Editing a minibinder against a DUF721 protein

The surface this binder covers runs along the target's helices, where nonpolar side chains lie among charged ones, and continues onto neighboring strands and loops. The target is a DUF721 domain-containing protein from Bacteroidales, and the binder is an 88-residue minibinder. All structures and effects on binding described here are computed, and none has been checked by experiment.

Target sequence: MERKDSQSIGDVLRLAFQENCMQGRLDECRAVDIWPEIVGPAIAVQCRRPFVAKGIMTVGVPNASLRNELSMNRSLLIRAINRHLGKETVTQIRFVSG

Starting binder sequence: GELDFKTAEELLAFLKKLMPGAAGEPEIIYDDDEEYSAEQEKAYRMNAVLRKILRFIDRHDDAPLSEASKRMKEFVELFEEYKRIKAQ

Predicted complex (target, then binder):
């Protein structure tokens, strides 16, 4: 039985983030959280310090061969991330040498 | 004093006082360099704190407002850390 007649702490916090134009920032955080699930653990352990800002995900990949392989699959990775989130959060991925 | 909230309106009013100055995107300059920059490190650190804030929100998704005075200290500490990094 859900509580129908009271707001939760979470509800108010989400409203506050929406009112301060920060909900997109939270969506971007979810994108970073799912990166390991998208690429798998073997690739994820070779990635460093991912973050998203202004819809652009930046991922450090010191191994040049892997960085090139990920770059060739950029569009597929973007689609997989956004499909998992249910919204168009990530529009680009930058792969850097780390 | 301690944080003391009884209603959604009181909590929202507190948040409206806490959150200004933290809005807006981090200042990141994406140059042609394929290397990880100091500005990107700052953006990463801000993103990491926001991820902790997101996890706090998720953990308290169904927590009643009667518990806000008890639980919101953690949120305030995280949000102040976010603002501190942004100001660096």

Problem: Binder Ala8, in helix 1, grazes target Gln7 and Val12, while binder Leu15 rests against target Val12, Leu13 and Ala16. What do A8K and L15A do together?

Solution: The pair is expected to help, and both edits are carried forward. Lys8 lightly touches target Val12 and Leu15, and Ala15 only brushes target Leu13 and Ala16. Binder Leu11 now meets target Ile9, and binder Lys16 reaches target Ala16 and Asn20, although binder Phe79 and Tyr82 leave target Met22. Helix 1 may settle more favorably, but neither edit can be credited alone.

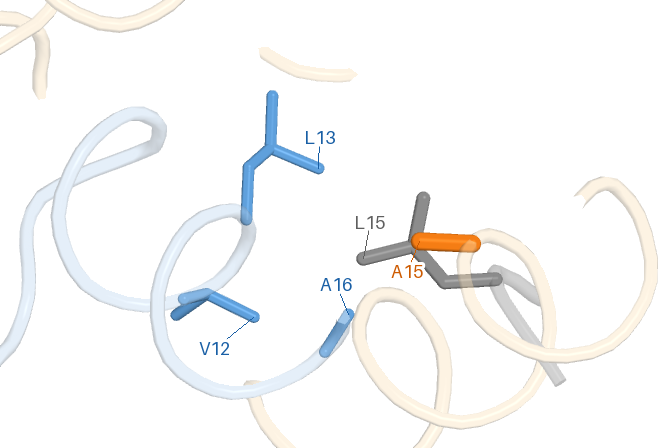
L15A is shown with the old side chain in gray, the new one in orange, and target Val12, Leu13 and Ala16 in blue. The close-ups each come from a single predicted structure, whose polar contacts are dashed; the text counts only contacts that most of the models share.

Problem: Binder Gly24 lies in a loop without lasting target contact. How does G24E fare?

Solution: It ranks about level with the best design so far and is not kept. Glu24 only skims target Arg25. Binder Glu25 gains a hydrogen bond to the backbone of target Lys54 but also approaches the like-charged target Glu28, so the effects may cancel.

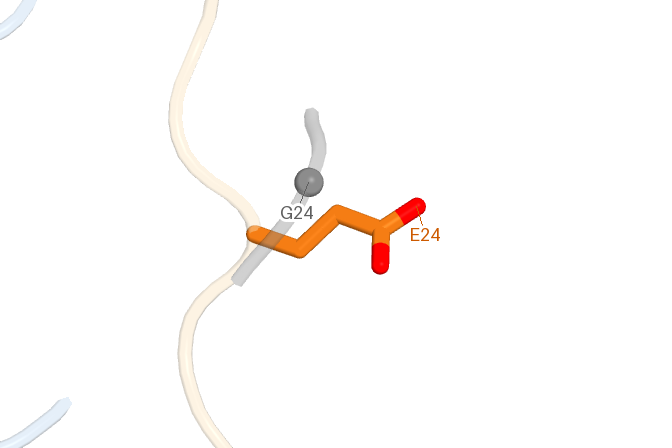
G24E is shown with no target residue near enough to draw.

Problem: Binder His60, in helix 2, lies against target Ile9 and shares a backbone hydrogen bond with target Gly10. What follows from H60A?

Solution: The edit is predicted to destabilize the complex, so histidine stays. Ala60 keeps both interactions, which leaves the decline unexplained by the contacts.

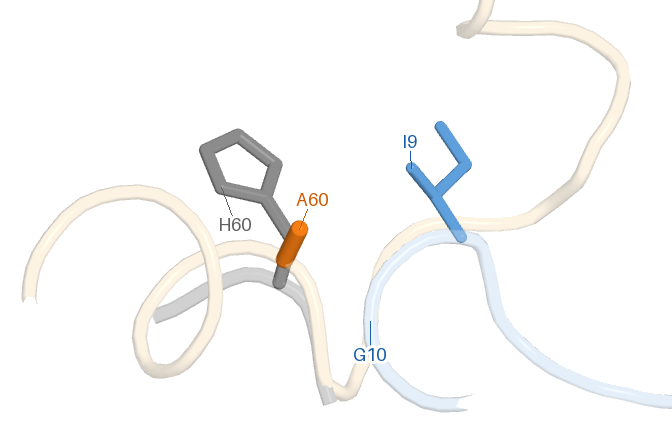
H60A is shown with target Ile9 and Gly10.

Problem: In the binder's loops, Met19 nestles among target Ala16, Phe17, Asn20 and Met22, and the backbone of Asp31 hydrogen-bonds to target Arg94. What happens with M19L and D31E?

Solution: Predicted binding is essentially unchanged, and neither edit is adopted. Leu19 touches the same residues and Glu31 keeps the bond. Leucine probably offers a similar nonpolar surface, and a backbone bond need not depend on the side chain.

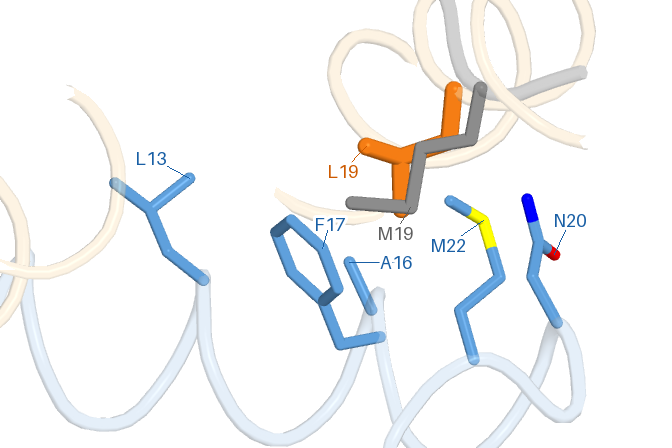
M19L is shown with target Leu13, Ala16, Phe17, Asn20 and Met22.

Problem: Binder loop residue Asp32 grazes target Arg94, and binder Arg55 in helix 2 forms a salt bridge with target Asp33. Where do D32K and R55F leave the design?

Solution: It ranks about the same, and the edits are set aside. Neither new side chain holds a target contact, and binder Asp31 loses its bond to target Arg94. The salt bridge seems dispensable in this combination, perhaps because binder Arg51 also pairs with target Asp33.

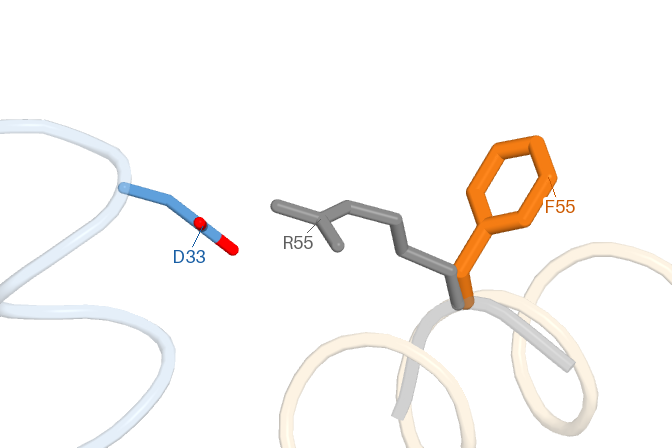
R55F is shown with target Asp33.

Problem: Binder Phe79, in helix 3, leans on target Phe17. What is the effect of F79I?

Solution: The edit is expected to make little difference and is not retained. The smaller Ile79 has no steady hold on the target, while binder Ile28 picks up target Phe51. Other binder residues probably cover target Phe17 well enough.

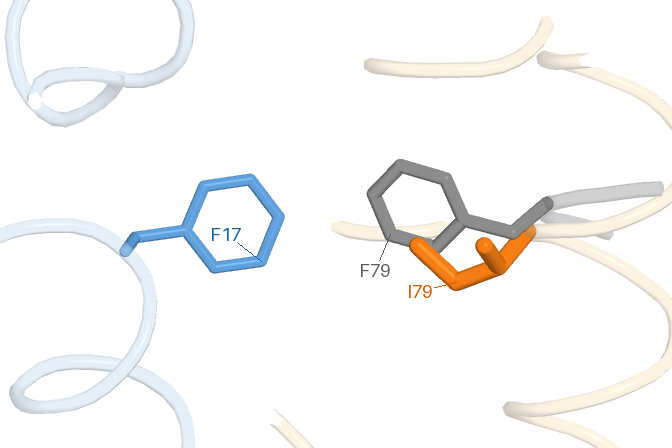
F79I is shown with target Phe17.

Problem: Binder loop residue Glu34 hydrogen-bonds to target Ser97, and binder Leu54 in helix 2 sits against target Leu26, Cys29 and Arg30. How do E34D and L54F compare?

Solution: They roughly tie with the best design so far, which stands. Asp34 keeps the bond between backbones, and Phe54 spreads across target Phe17, Arg25, Leu26 and Cys29. Salt bridges from binder Glu25 to target Arg25 and from binder Asp58 to target Arg30 disappear, possibly offsetting the ring's wider reach.

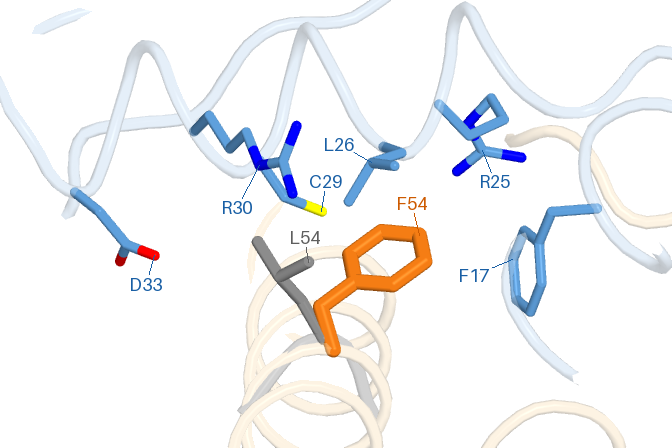
L54F is shown with target Phe17, Arg25, Leu26, Cys29, Arg30 and Asp33.

Problem: Binder Glu67, in helix 3, makes glancing contact with target Ile9. What does E67Y do?

Solution: The predicted stability of the complex hardly moves, and glutamate stays. Tyr67 also just brushes target Ile9, suggesting that this position is too peripheral to bury a ring.

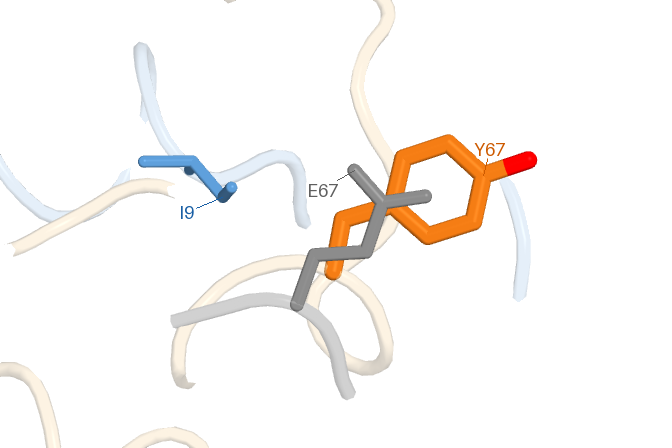
E67Y is shown with target Ile9.

Problem: Binder Met19 reaches from its loop to target Ala16, Phe17, Asn20 and Met22. What comes of M19Q?

Solution: The variant is expected to be a much weaker binder and is dropped. Gln19 retains only a faint touch on target Met22, and binder Lys16 and Tyr30 lose their packing against target Glu19 and Ile56, respectively. Glutamine resembles methionine in length, but its amide is costly to remove from water. Since leucine is tolerated here, this patch probably needs a nonpolar partner.

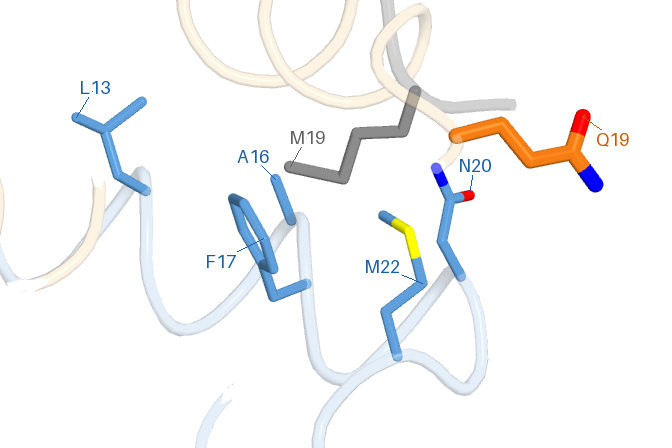
M19Q is shown with target Leu13, Ala16, Phe17, Asn20 and Met22.

Problem: Binder loop residue Asp32 just reaches target Arg94. How does D32E turn out?

Solution: The ranking is practically unchanged, and the edit is left out. Glu32 carries the same charge and makes the same marginal contact, so its extra length appears to add nothing.

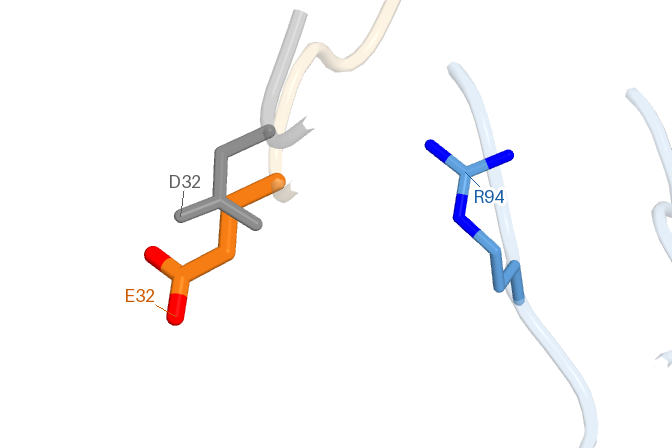
D32E is shown with target Arg94.

Problem: Binder Glu39, in helix 2, has no persistent partner on the target. What results from E39S?

Solution: The variant ranks higher and becomes the best design so far, carrying A8K, L15A and E39S. Ser39 has no steady partner either, so the contacts do not account for the gain. An effect on overall charge or local helix shape is possible.

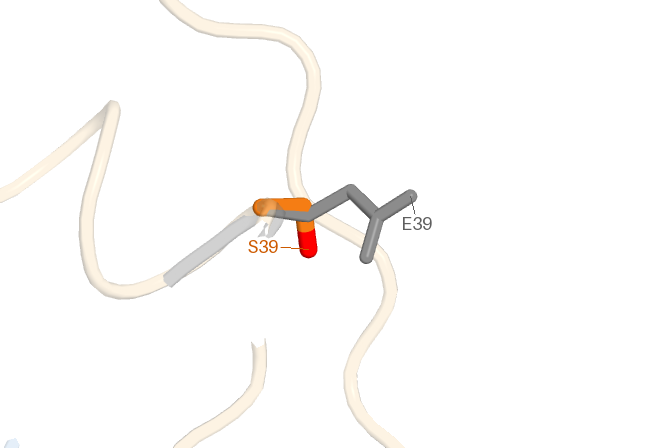
E39S is shown with no target residue within drawing range.

Problem: Binder Arg51, in helix 2, lies along target Cys29 and Val32 and forms a salt bridge with target Asp33. What does R51S bring?

Solution: The edit is expected to hurt and is discarded. Ser51 hydrogen-bonds to target Arg49 but gives up the arginine's contacts, and binder Tyr36 and Glu41 shift from target Arg49 to Arg48. Arginine likely suits this spot because its long stem provides packing while its tip pairs with the acid.

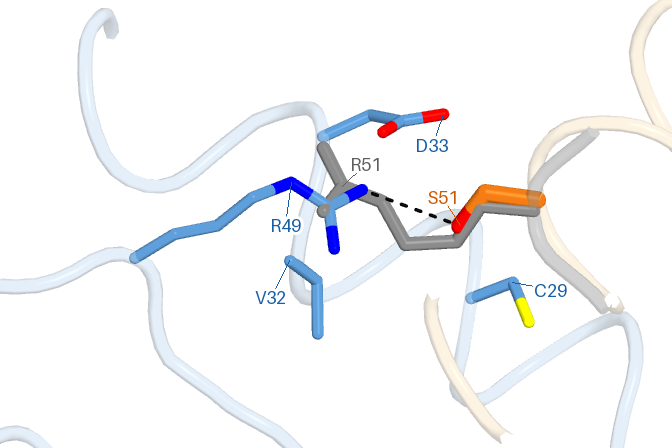
R51S is shown with target Cys29, Val32, Asp33 and Arg49.

Problem: Binder Glu77, in helix 3, makes no regular contact with the target. Where does E77D rank?

Solution: It comes out about even and is not taken up. Asp77 also stays clear of the target and preserves the charge, so the interface probably feels little change.

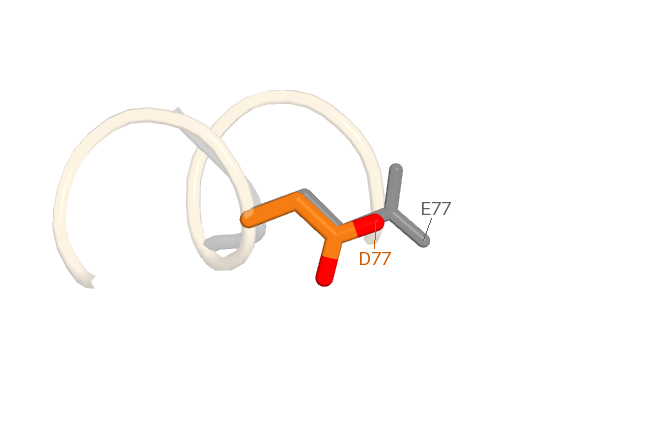
E77D is shown without target residues, as none is close enough.

Problem: Binder Glu10 in helix 1 and Lys86 in helix 3 both lack stable target contacts. What is the outcome of E10D with K86A?

Solution: The pair is expected neither to help nor to hurt, and is not kept. Neither replacement engages the target, which plausibly explains why even removing a charge matters little.

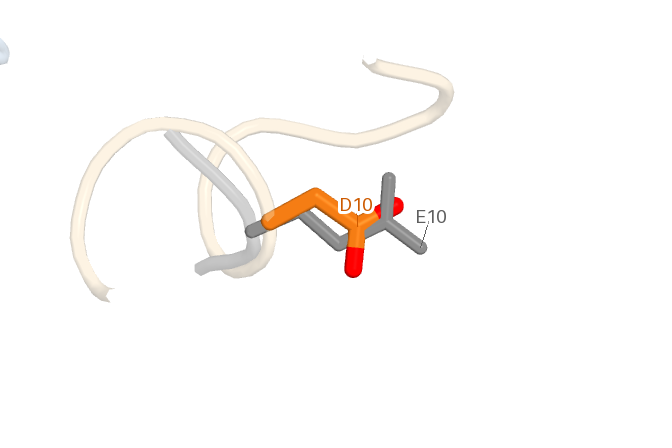
E10D is shown with no target residue close enough to include.

Problem: Binder Lys16, in helix 1, touches target Ala16, Glu19 and Asn20, forming a salt bridge with the glutamate. Binder His60 contacts target Ser8, Ile9 and Gly10. How do K16N and H60A fare together?

Solution: The variant is inferior by the score, and both edits are dropped. Asn16 hydrogen-bonds to target Glu19 and Asn20 but loses the packing and salt bridge. Ala60 lacks the backbone bond to target Ser8, and binder Met19 and Pro20 leave target Met22. H60A ranks lower on its own in an earlier trial, so the share due to K16N is uncertain.

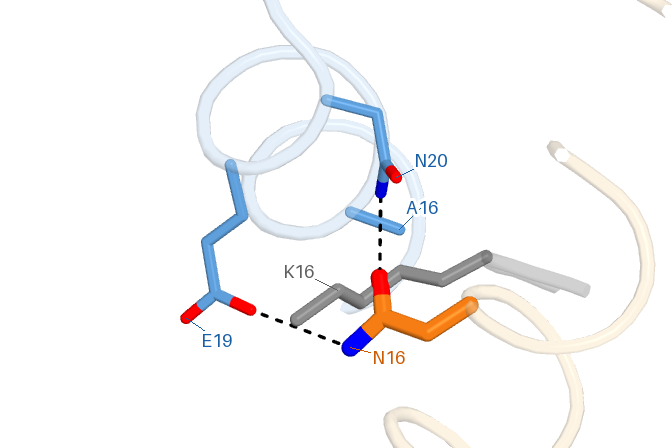
K16N is shown with target Ala16, Glu19 and Asn20.

Problem: Binder loop residue Tyr36 hydrogen-bonds to the backbone of target Arg49 and fits against that residue and target Phe51, Thr58, Val96 and Gly98. Binder His60 meets target Ser8, Ile9 and Gly10. What happens with Y36M and H60A?

Solution: The combination ranks lower and is not adopted. Met36 still touches target Arg49, Phe51 and Val96 but loses the hydrogen bond and the other contacts, while Ala60 again lacks the bond to target Ser8. Tyrosine's ring and hydroxyl may fit this surface better, though H60A could explain the decline alone.

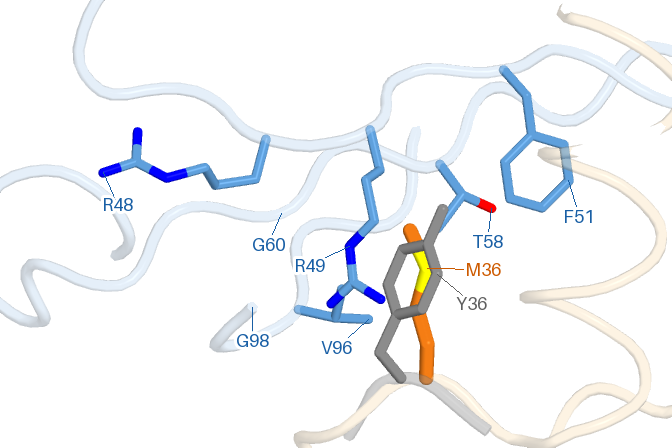
Y36M is shown with target residues including Arg49, Phe51, Thr58, Val96 and Gly98.

Problem: Binder Leu54, in helix 2, is cradled by target Leu26, Cys29 and Arg30. What is the effect of L54D?

Solution: It is predicted to destabilize the complex, so leucine remains. Asp54 gains a salt bridge with target Arg30, but loses target Cys29 and sits near the negative target Asp33. Repulsion and the cost of burying a charge probably outweigh the new bridge, consistent with the earlier tolerance of nonpolar phenylalanine.

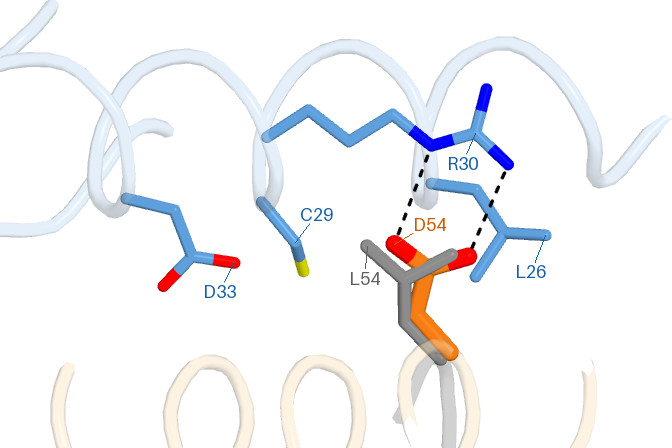
L54D is shown with target Leu26, Cys29, Arg30 and Asp33.

The best design overall carries A8K, L15A and E39S. It ranks higher than the starting design, and its interface is predicted with confidence.

Final binder sequence: GELDFKTKEELLAFAKKLMPGAAGEPEIIYDDDEEYSASQEKAYRMNAVLRKILRFIDRHDDAPLSEASKRMKEFVELFEEYKRIKAQ

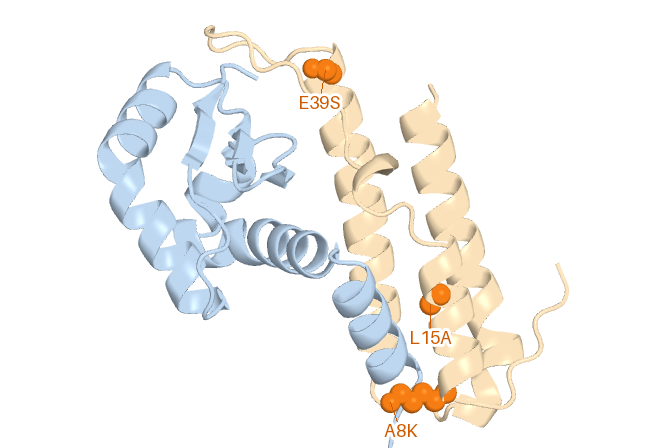
The final complex is shown with the target in pale blue, the binder in pale orange, and side chains that differ from the start as orange spheres.

Against the target's helices, the predictions favor nonpolar side chains at binder positions 19 and 54: methionine and leucine, respectively, with leucine and phenylalanine tolerated in paired edits. Binder Leu11, Leu12, Ile57 and Phe75 also cover the target stretch from Ile9 to Phe17, although no trial tests them. On the strand side, binder Tyr36 and Tyr44 lie over target Arg49 and Phe51 in the model.

The predictions also favor keeping binder Arg51 for its reach and charge, and binder His60 for reasons less clear. They prefer binder Lys8 and Ala15 as a pair, along with Ser39. They argue against alanine at binder position 60, a short serine at 51, a negative charge at 54 and, most strongly, a polar amide at 19.